Scientist: The target is cell division protein ZapA from Jeotgalicoccus: MGERKTRIAVKIYNEYYTLVGTDSEEHLRKVAEEVDSNITAIASNSPGLDTTRKAVLTACNIMDDYIKLKEKYEALEKEHSALKKGN

The starting nanobody, numbered sequentially like the target, is: ELQLVESGGGLVQAGGSLTVSCAASGFFLDLRPTHWSRQAPGKERELVATIDRDGNINYADTVKGRFTISRDNAKNTLYLQMNSLKPEDTAMYYCARKLGIDPGLVYWGQGTQVTVSG

Structure prediction before any mutation:
Amino acid sequence: MGERKTRIAVKIYNEYYTLVGTDSEEHLRKVAEEVDSNITAIASNSPGLDTTRKAVLTACNIMDDYIKLKEKYEALEKEHSALKKGN
Amino acid sequence: ELQLVESGGGLVQAGGSLTVSCAASGFFLDLRPTHWSRQAPGKERELVATIDRDGNINYADTVKGRFTISRDNAKNTLYLQMNSLKPEDTAMYYCARKLGIDPGLVYWGQGTQVTVSG
Repeated sequence: MGERKTRIAVKIYNEYYTLVGTDSEEHLRKVAEEVDSNITAIASNSPGLDTTRKAVLTACNIMDDYIKLKEKYEALEKEHSALKKGN
Repeated sequence: ELQLVESGGGLVQAGGSLTVSCAASGFFLDLRPTHWSRQAPGKERELVATIDRDGNINYADTVKGRFTISRDNAKNTLYLQMNSLKPEDTAMYYCARKLGIDPGLVYWGQGTQVTVSG
């Protein structure tokens, strides 16, 4: 049997998209809200930039946060593993 | 949703103390540099205090020794403790976070008013 798929319509930067996935509707709406908020902040700071460039810059900024969070997670995982092994 | 919400402003007498705070949502304050700036009536916005990702702190000369910036990562909140307040400290205080990897892109809060009388 297949996984259930959620399909919802969301609005991101004044355009509608359909998100499909196995996550909850609540999760998919949260993803859309976060992207919308980030691109809106970029748009406020870069009014002359076209939408494609705004979207790419938004993706870069989100990925920058992701990479930094991944580093933080890996450091915490090492610390946790050391505590379990050592003492 | 990205938000920076300042609070804690008010009226205080000269020589007094006040702490303003900035609650962040939609991103983590400790991933990029953050700062407090202020704008007095008729003046340009000026940098007051900064704290970077690693926790390195810098202050404007006009507030050194009187103001303390701090960050509570668990609460995702930036603070500015202001002591020995002077009438010249009267301003709208804004918290800000670097918006992106490019220099100069900053996301601003709406500000909280601090008024120092007497």

Colleague: All the structures and mutation effects here come from computation, not from experiment.

Scientist: What does I101F do in the binder's CDR3?

Colleague: It is predicted to be beneficial. Ile101 rests against target Asp64 and makes a backbone hydrogen bond to target Asn61. Phe101 gives up that bond but touches both Cys60 and Asp64 of ZapA, while binder Arg32 and Gly100 gain hydrogen bonds to Asn61. The larger ring probably covers this stretch of helix more fully. This variant becomes the parent.

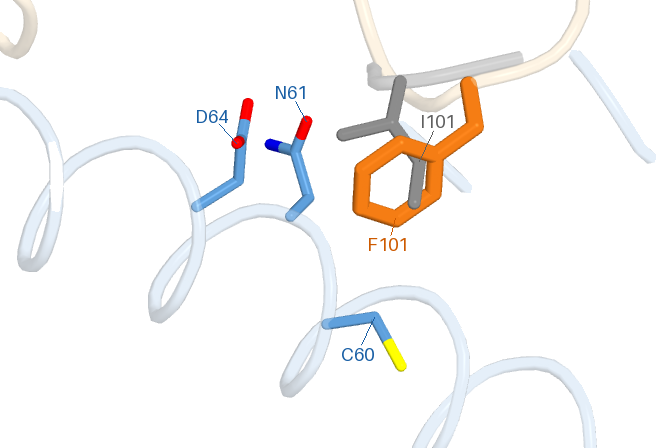
I101F beside target Cys60, Asn61 and Asp64, with the old side chain gray, the new one orange and target residues blue. Each close-up shows one of several predicted models, with close polar atoms joined by dashes; the text counts only contacts that most of the models share.

Scientist: What about R53Y+L99K, in CDR2 and CDR3?

Colleague: That pair is predicted to be severely damaging. In the parent, Arg53 lies against target Lys68 and forms a salt bridge with target Glu71, and Leu99 covers target Ala41 and Ile42. The variant cannot be placed reliably on ZapA, so its contacts are unknown. Losing a salt bridge and putting a charge on a nonpolar patch could both contribute.

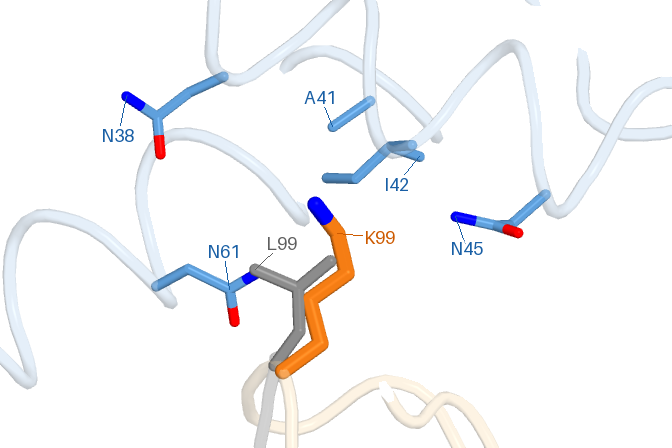
L99K with target Asn38, Ala41, Ile42, Asn45 and Asn61.

Scientist: And G100A+L105G, both in CDR3?

Colleague: The modelled interface improves. Ala100 keeps the glycine's backbone hydrogen bond to target Asn61 and adds packing against target Asp64. Gly105 only grazes target Asn45, where Leu105 sat, and binder Leu99 picks up Asn45 while leaving target Ala41. The added methyl group may help, though the two mutations cannot be separated. Both are carried forward.

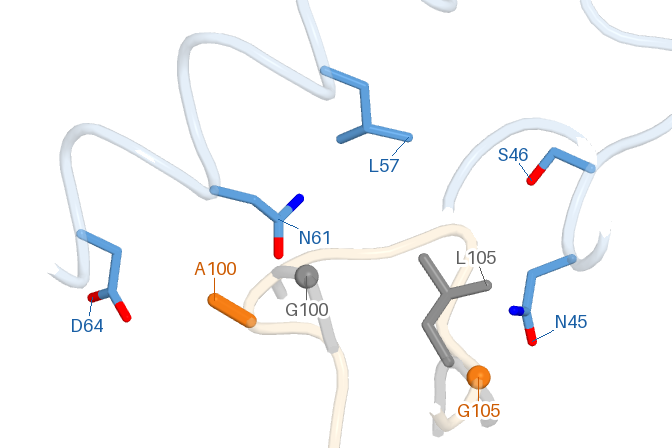
G100A+L105G with target Asn45, Leu57, Asn61 and Asp64.

Scientist: How does R53Y+V106A compare with this parent?

Colleague: It is predicted to bind worse. Tyr53 still leans on target Lys68 but cannot replace the arginine's salt bridge to target Glu71. In CDR3, Ala106 makes the same backbone hydrogen bond to target Asn45 as the valine, so the missing charge pair is the likelier cause.

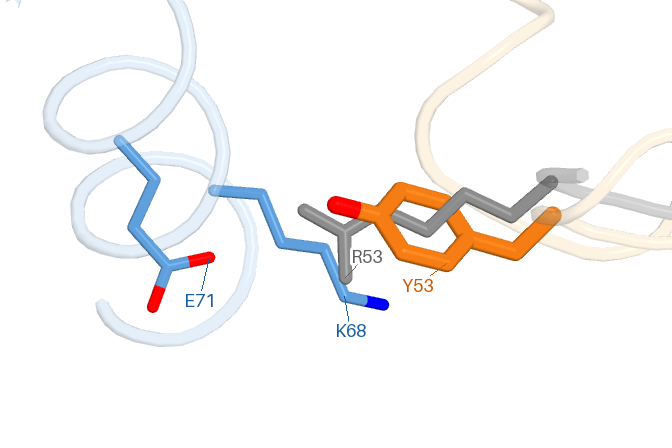
R53Y beside target Lys68 and Glu71.

Scientist: What happens with F27Y+R53F+V106N, one in each CDR?

Colleague: The combination is predicted to be deleterious. Binder position 27 stays at the fringe of the interface, and Asn106 preserves the backbone bond to target Asn45. Phe53 keeps contact with target Lys68 and loses the bridge to target Glu71. A ring seems able to mimic the packing of arginine's long chain, but it offers nothing to the acid.

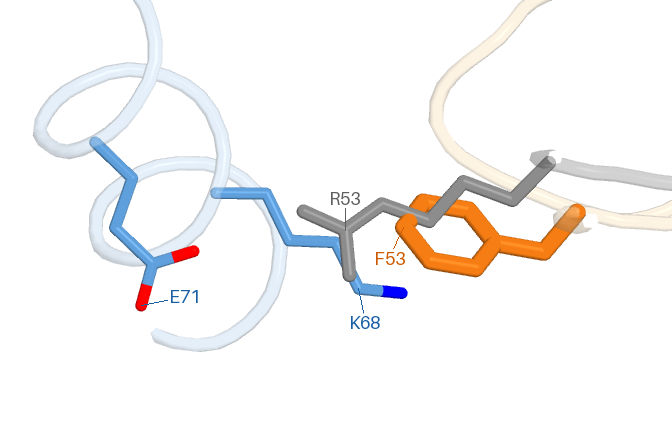
R53F beside target Lys68 and Glu71.

Scientist: And L99F+Y107M in CDR3?

Colleague: Together they are predicted to be neutral. Leu99 touches target Ile42 and Asn45, and Phe99 extends that to Ala41 and Asn61. However, Met107 finds no stable partner where Tyr107 lay on Ala41, and binder Pro103 comes off target Leu57. Gains and losses may cancel, and the parent stays.

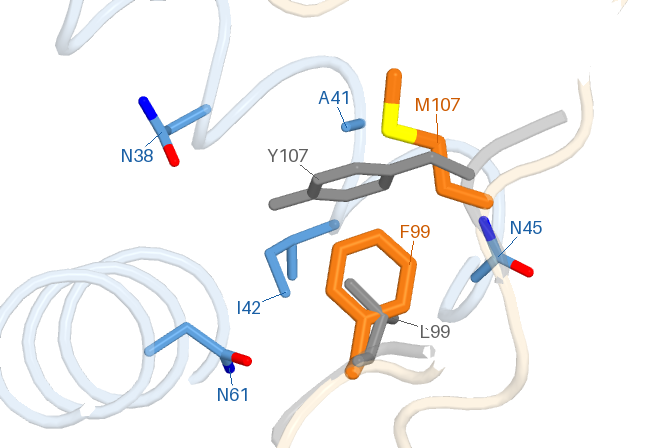
L99F+Y107M with target Ala41, Ile42, Asn45 and Asn61.

Scientist: What about D102I+G105A+V106Y, in the same loop?

Colleague: These are predicted to strengthen binding greatly. Asp102 hardly reaches target Leu57, whereas Ile102 settles against both Ile42 and Leu57 of ZapA. Ala105 makes firmer contact with target Asn45 than the glycine does, while Tyr106 loses the backbone bond to it. Binder Leu99 and Pro103 give up their contacts with Ile42 and Leu57, respectively. Replacing a carboxylate with a hydrocarbon beside two nonpolar residues is a plausible explanation, although no variant isolates it. All three mutations enter the parent.

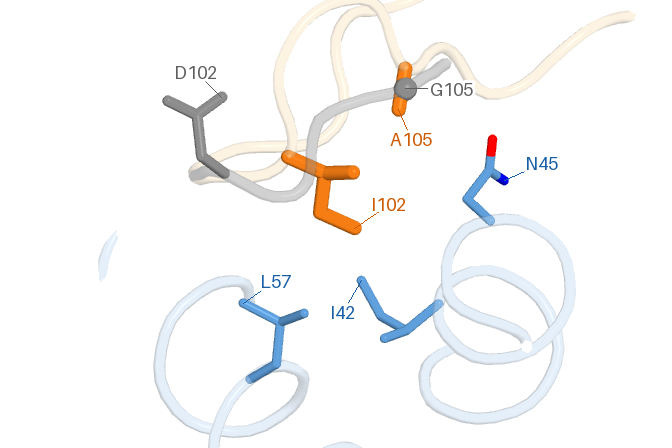
D102I+G105A with target Ile42, Asn45 and Leu57.

Scientist: How does F27Y+L31H+R97N fare, across CDR1 and CDR3?

Colleague: The modelled interface deteriorates. His31 retains the leucine's contacts with target Asp65, Lys68 and Leu69 and adds hydrogen bonds to target Asp65 and Lys72. But Asn97 loses the arginine's salt bridge to Asp65, and Tyr27 has no lasting contact. The new hydrogen bonds apparently do not make up for the lost charge pair.

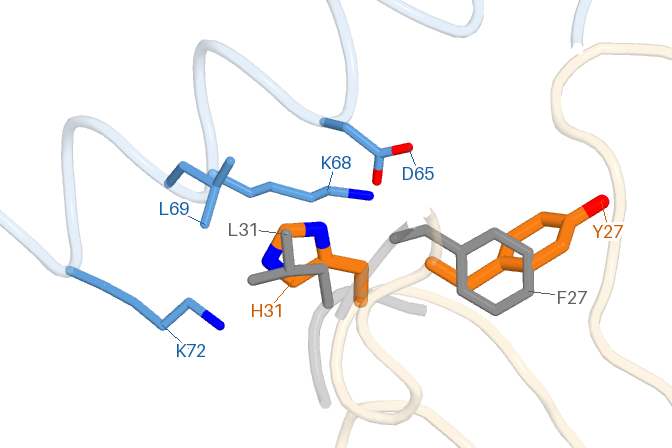
F27Y+L31H with target Asp65, Lys68, Leu69 and Lys72.

Scientist: What does D30T+L31I+F101P do?

Colleague: It is predicted to be highly deleterious. In the parent, Asp30 pairs with target Lys72, Leu31 lies across target Asp65, Lys68 and Leu69, and Phe101 covers target Cys60 and Asp64. No dependable bound arrangement emerges for the variant, so any explanation is tentative. Threonine lacks the charge, isoleucine branches closer to the backbone, and proline removes the aromatic ring and may reshape CDR3.

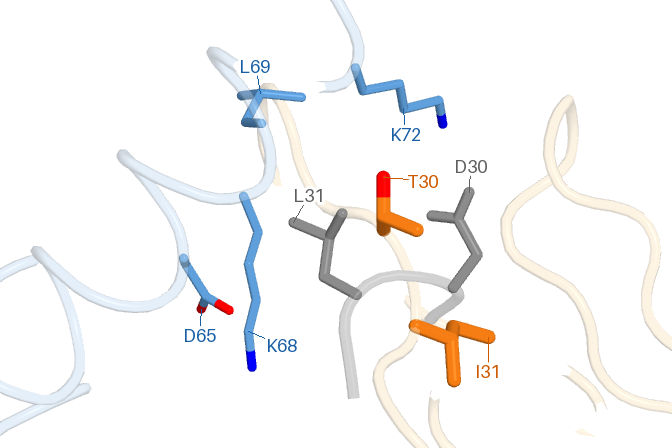
D30T+L31I, laid onto the parent's pose, with target Asp65, Lys68, Leu69 and Lys72.

Scientist: And L31K+R32N+L99V?

Colleague: This variant is predicted to bind far worse. Arg32 in CDR1 forms salt bridges with target Asp64 and Asp65 and hydrogen bonds with target Asn61, whereas Asn32 manages only a hydrogen bond to target Lys68. Lys31 gains a bridge to target Glu71 but no longer rests on Asp65 or Leu69. Val99 merely brushes target Asn45, and binder Leu2 lets go of target Ser37 and Asn38. The arginine's network is a likely part of the cost, but the losses are widespread.

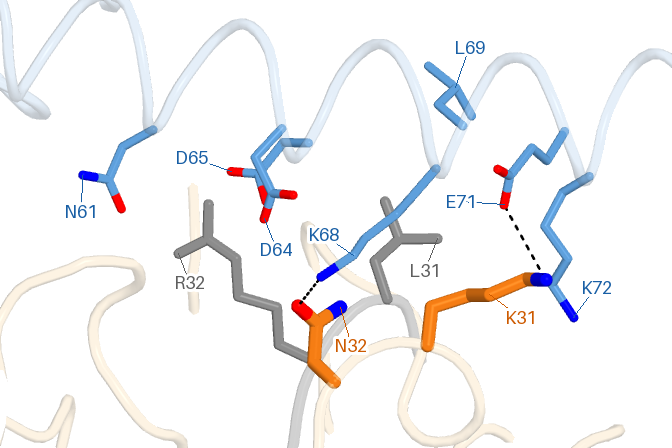
L31K+R32N with target Asn61, Asp64, Asp65, Lys68, Leu69 and Glu71.

Scientist: What about D30S+R32F, both in CDR1?

Colleague: They are predicted to weaken binding sharply. Ser30 loses the salt bridge to target Lys72. Phe32 lies against target Asp65 and Lys68 but cannot pair with the acids as arginine does, and neighboring binder Leu31 loses its backbone bond to Lys68. Packing seems a poor substitute for complementary charge here.

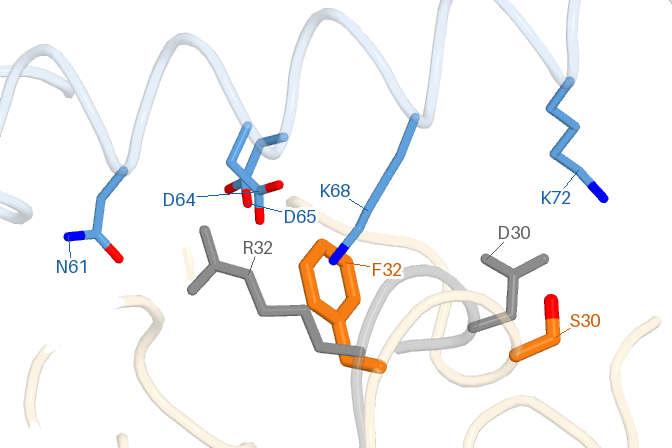
D30S+R32F with target Asn61, Asp64, Asp65, Lys68 and Lys72.

Scientist: How does R32S+A100H turn out?

Colleague: It is predicted to be damaging. Ser32 holds none of the arginine's contacts. His100 keeps the alanine's backbone bond to target Asn61 and adds hydrogen bonds to target Asp64 and Asp65. By engaging the same acids from CDR3, histidine may partly compensate, which could explain why the decline is milder than in the other Arg32 variants so far.

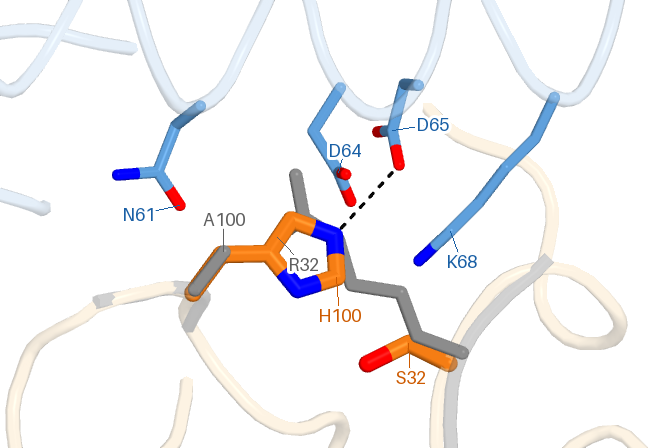
R32S+A100H with target Asn61, Asp64, Asp65 and Lys68.

Scientist: And R97Y+A105N in CDR3?

Colleague: The modelled interface deteriorates greatly. Tyr97 only skims target Asp65, with which Arg97 forms a salt bridge. Asn105 sits against target Asn45, as the alanine does. The lost bridge is the visible change, although a cost from the larger, polar residue at 105 cannot be excluded.

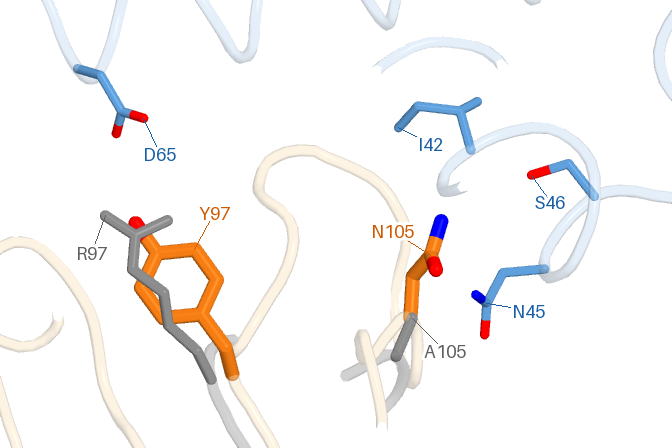
R97Y+A105N with target Ile42, Asn45, Ser46 and Asp65.

Scientist: What happens with R53Y+R97S?

Colleague: The pair is predicted to be strongly deleterious. Tyr53 stays on target Lys68 without the bridge to target Glu71, and Ser97 loses hold of target Asp65. Binder Arg32, though unchanged, also loses its bonds to target Asn61 and Asp64. That suggests the polar contacts along this helix depend on one another.

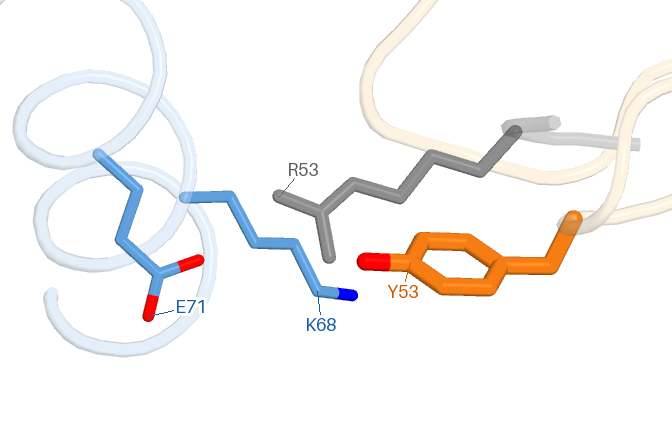
R53Y with target Lys68 and Glu71.

Scientist: What about R32Y+F101T?

Colleague: It is predicted to bind much worse. Tyr32 hydrogen-bonds to target Asp65 and touches target Lys68, but the arginine's salt bridges are gone. Thr101 keeps target Cys60 and trades Asp64 for Asn61, while binder Leu2 leaves target Ser37 and Asn38. A neutral hydroxyl probably cannot satisfy adjacent carboxylates as a guanidinium group can, and losing the ring at 101 may add to the cost.

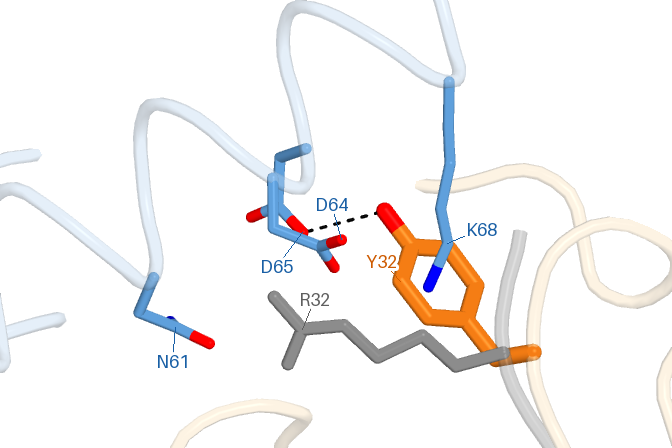
R32Y with target Asn61, Asp64, Asp65 and Lys68.

Scientist: And R32L on its own?

Colleague: That single mutation is predicted to be very damaging. Leu32 makes only glancing contact with target Asp64, Asp65 and Lys68, with none of the arginine's salt bridges or hydrogen bonds. This variant isolates position 32. Arginine's bonds to the acids and to target Asn61 appear to far outweigh any repulsion from nearby Lys68.

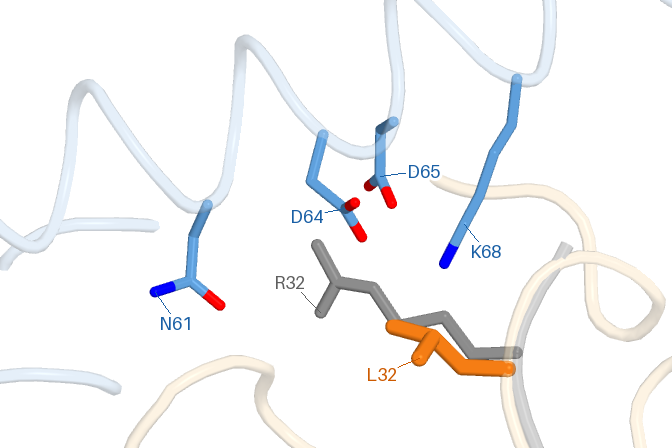
R32L with target Asn61, Asp64, Asp65 and Lys68.

Scientist: How does R53D+I102Y fare?

Colleague: It is predicted to weaken binding drastically. Asp53 loses the arginine's contacts with target Lys68 and Glu71, and its negative charge may be repelled by the glutamate. Tyr102 keeps target Leu57 but leaves Ile42 for Ser46 and Leu49 of ZapA, while binder Leu99 takes over Ile42. The charge reversal, the bulkier ring or both could be responsible.

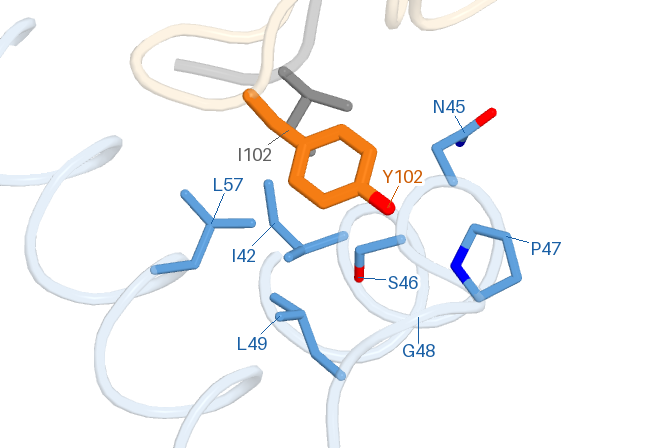
I102Y with target Ile42, Ser46, Leu49 and Leu57.

Scientist: What does Y106F do in CDR3?

Colleague: It is predicted to be tolerated, with essentially no change. Tyrosine and phenylalanine alike scarcely reach target Asn45, so the hydroxyl seems to contribute little. The parent keeps Tyr106.

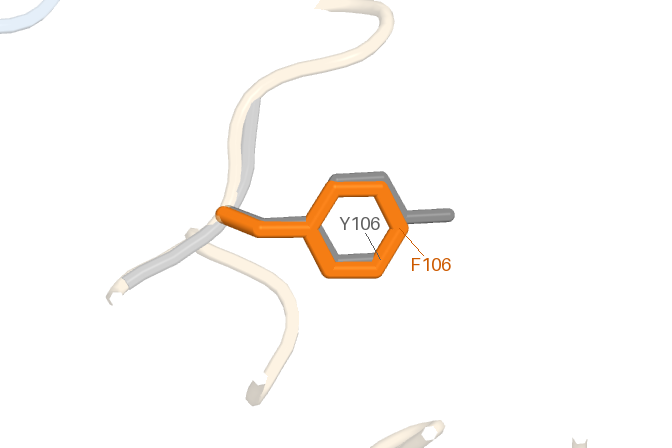
Y106F, with no target residue close enough to be drawn.

Scientist: Which design is best overall?

Colleague: It is the parent carrying G100A+I101F+D102I+L105A+V106Y relative to the start. It is predicted to bind far better than the starting nanobody, and its interface is modelled with confidence. Its sequence is: ELQLVESGGGLVQAGGSLTVSCAASGFFLDLRPTHWSRQAPGKERELVATIDRDGNINYADTVKGRFTISRDNAKNTLYLQMNSLKPEDTAMYYCARKLAFIPGAYYWGQGTQVTVSG

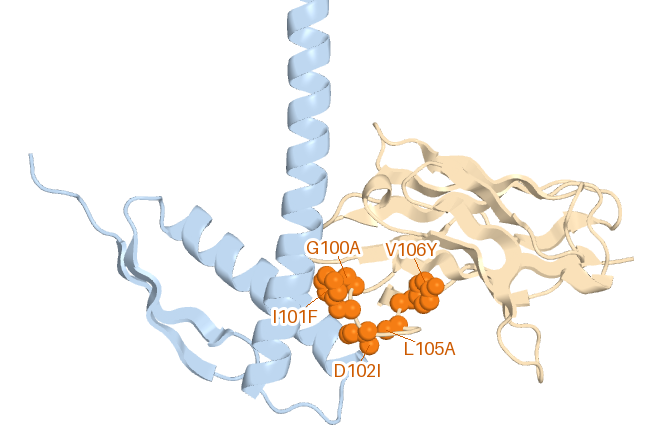
The whole final complex, with the target pale blue, the binder pale orange and the side chains that differ from the start as orange spheres.

Scientist: So what does this target want from a binder?

Colleague: The predictions favor complementary charges along the ZapA helix that runs from Asn61 to Lys72. The clearest case is binder Arg32, which engages target Asn61, Asp64 and Asp65. They also favor Arg97 against target Asp65, Arg53 against target Glu71 and Asp30 against target Lys72, although the evidence for those comes from combined mutations.

Beside those charges, they favor nonpolar packing from CDR3: phenylalanine at 101 over target Cys60 and Asp64, and probably isoleucine at 102 against target Ile42 and Leu57. The best design also has small alanines at 100 and 105 and keeps Leu31 on the charged helix, while position 106 accepts tyrosine or phenylalanine.

They disfavor exchanging the interface arginines for neutral or acidic residues, even when new packing or hydrogen bonds appear. Lysine at binder position 99 and proline at 101 also warrant caution, though each is seen only alongside other mutations.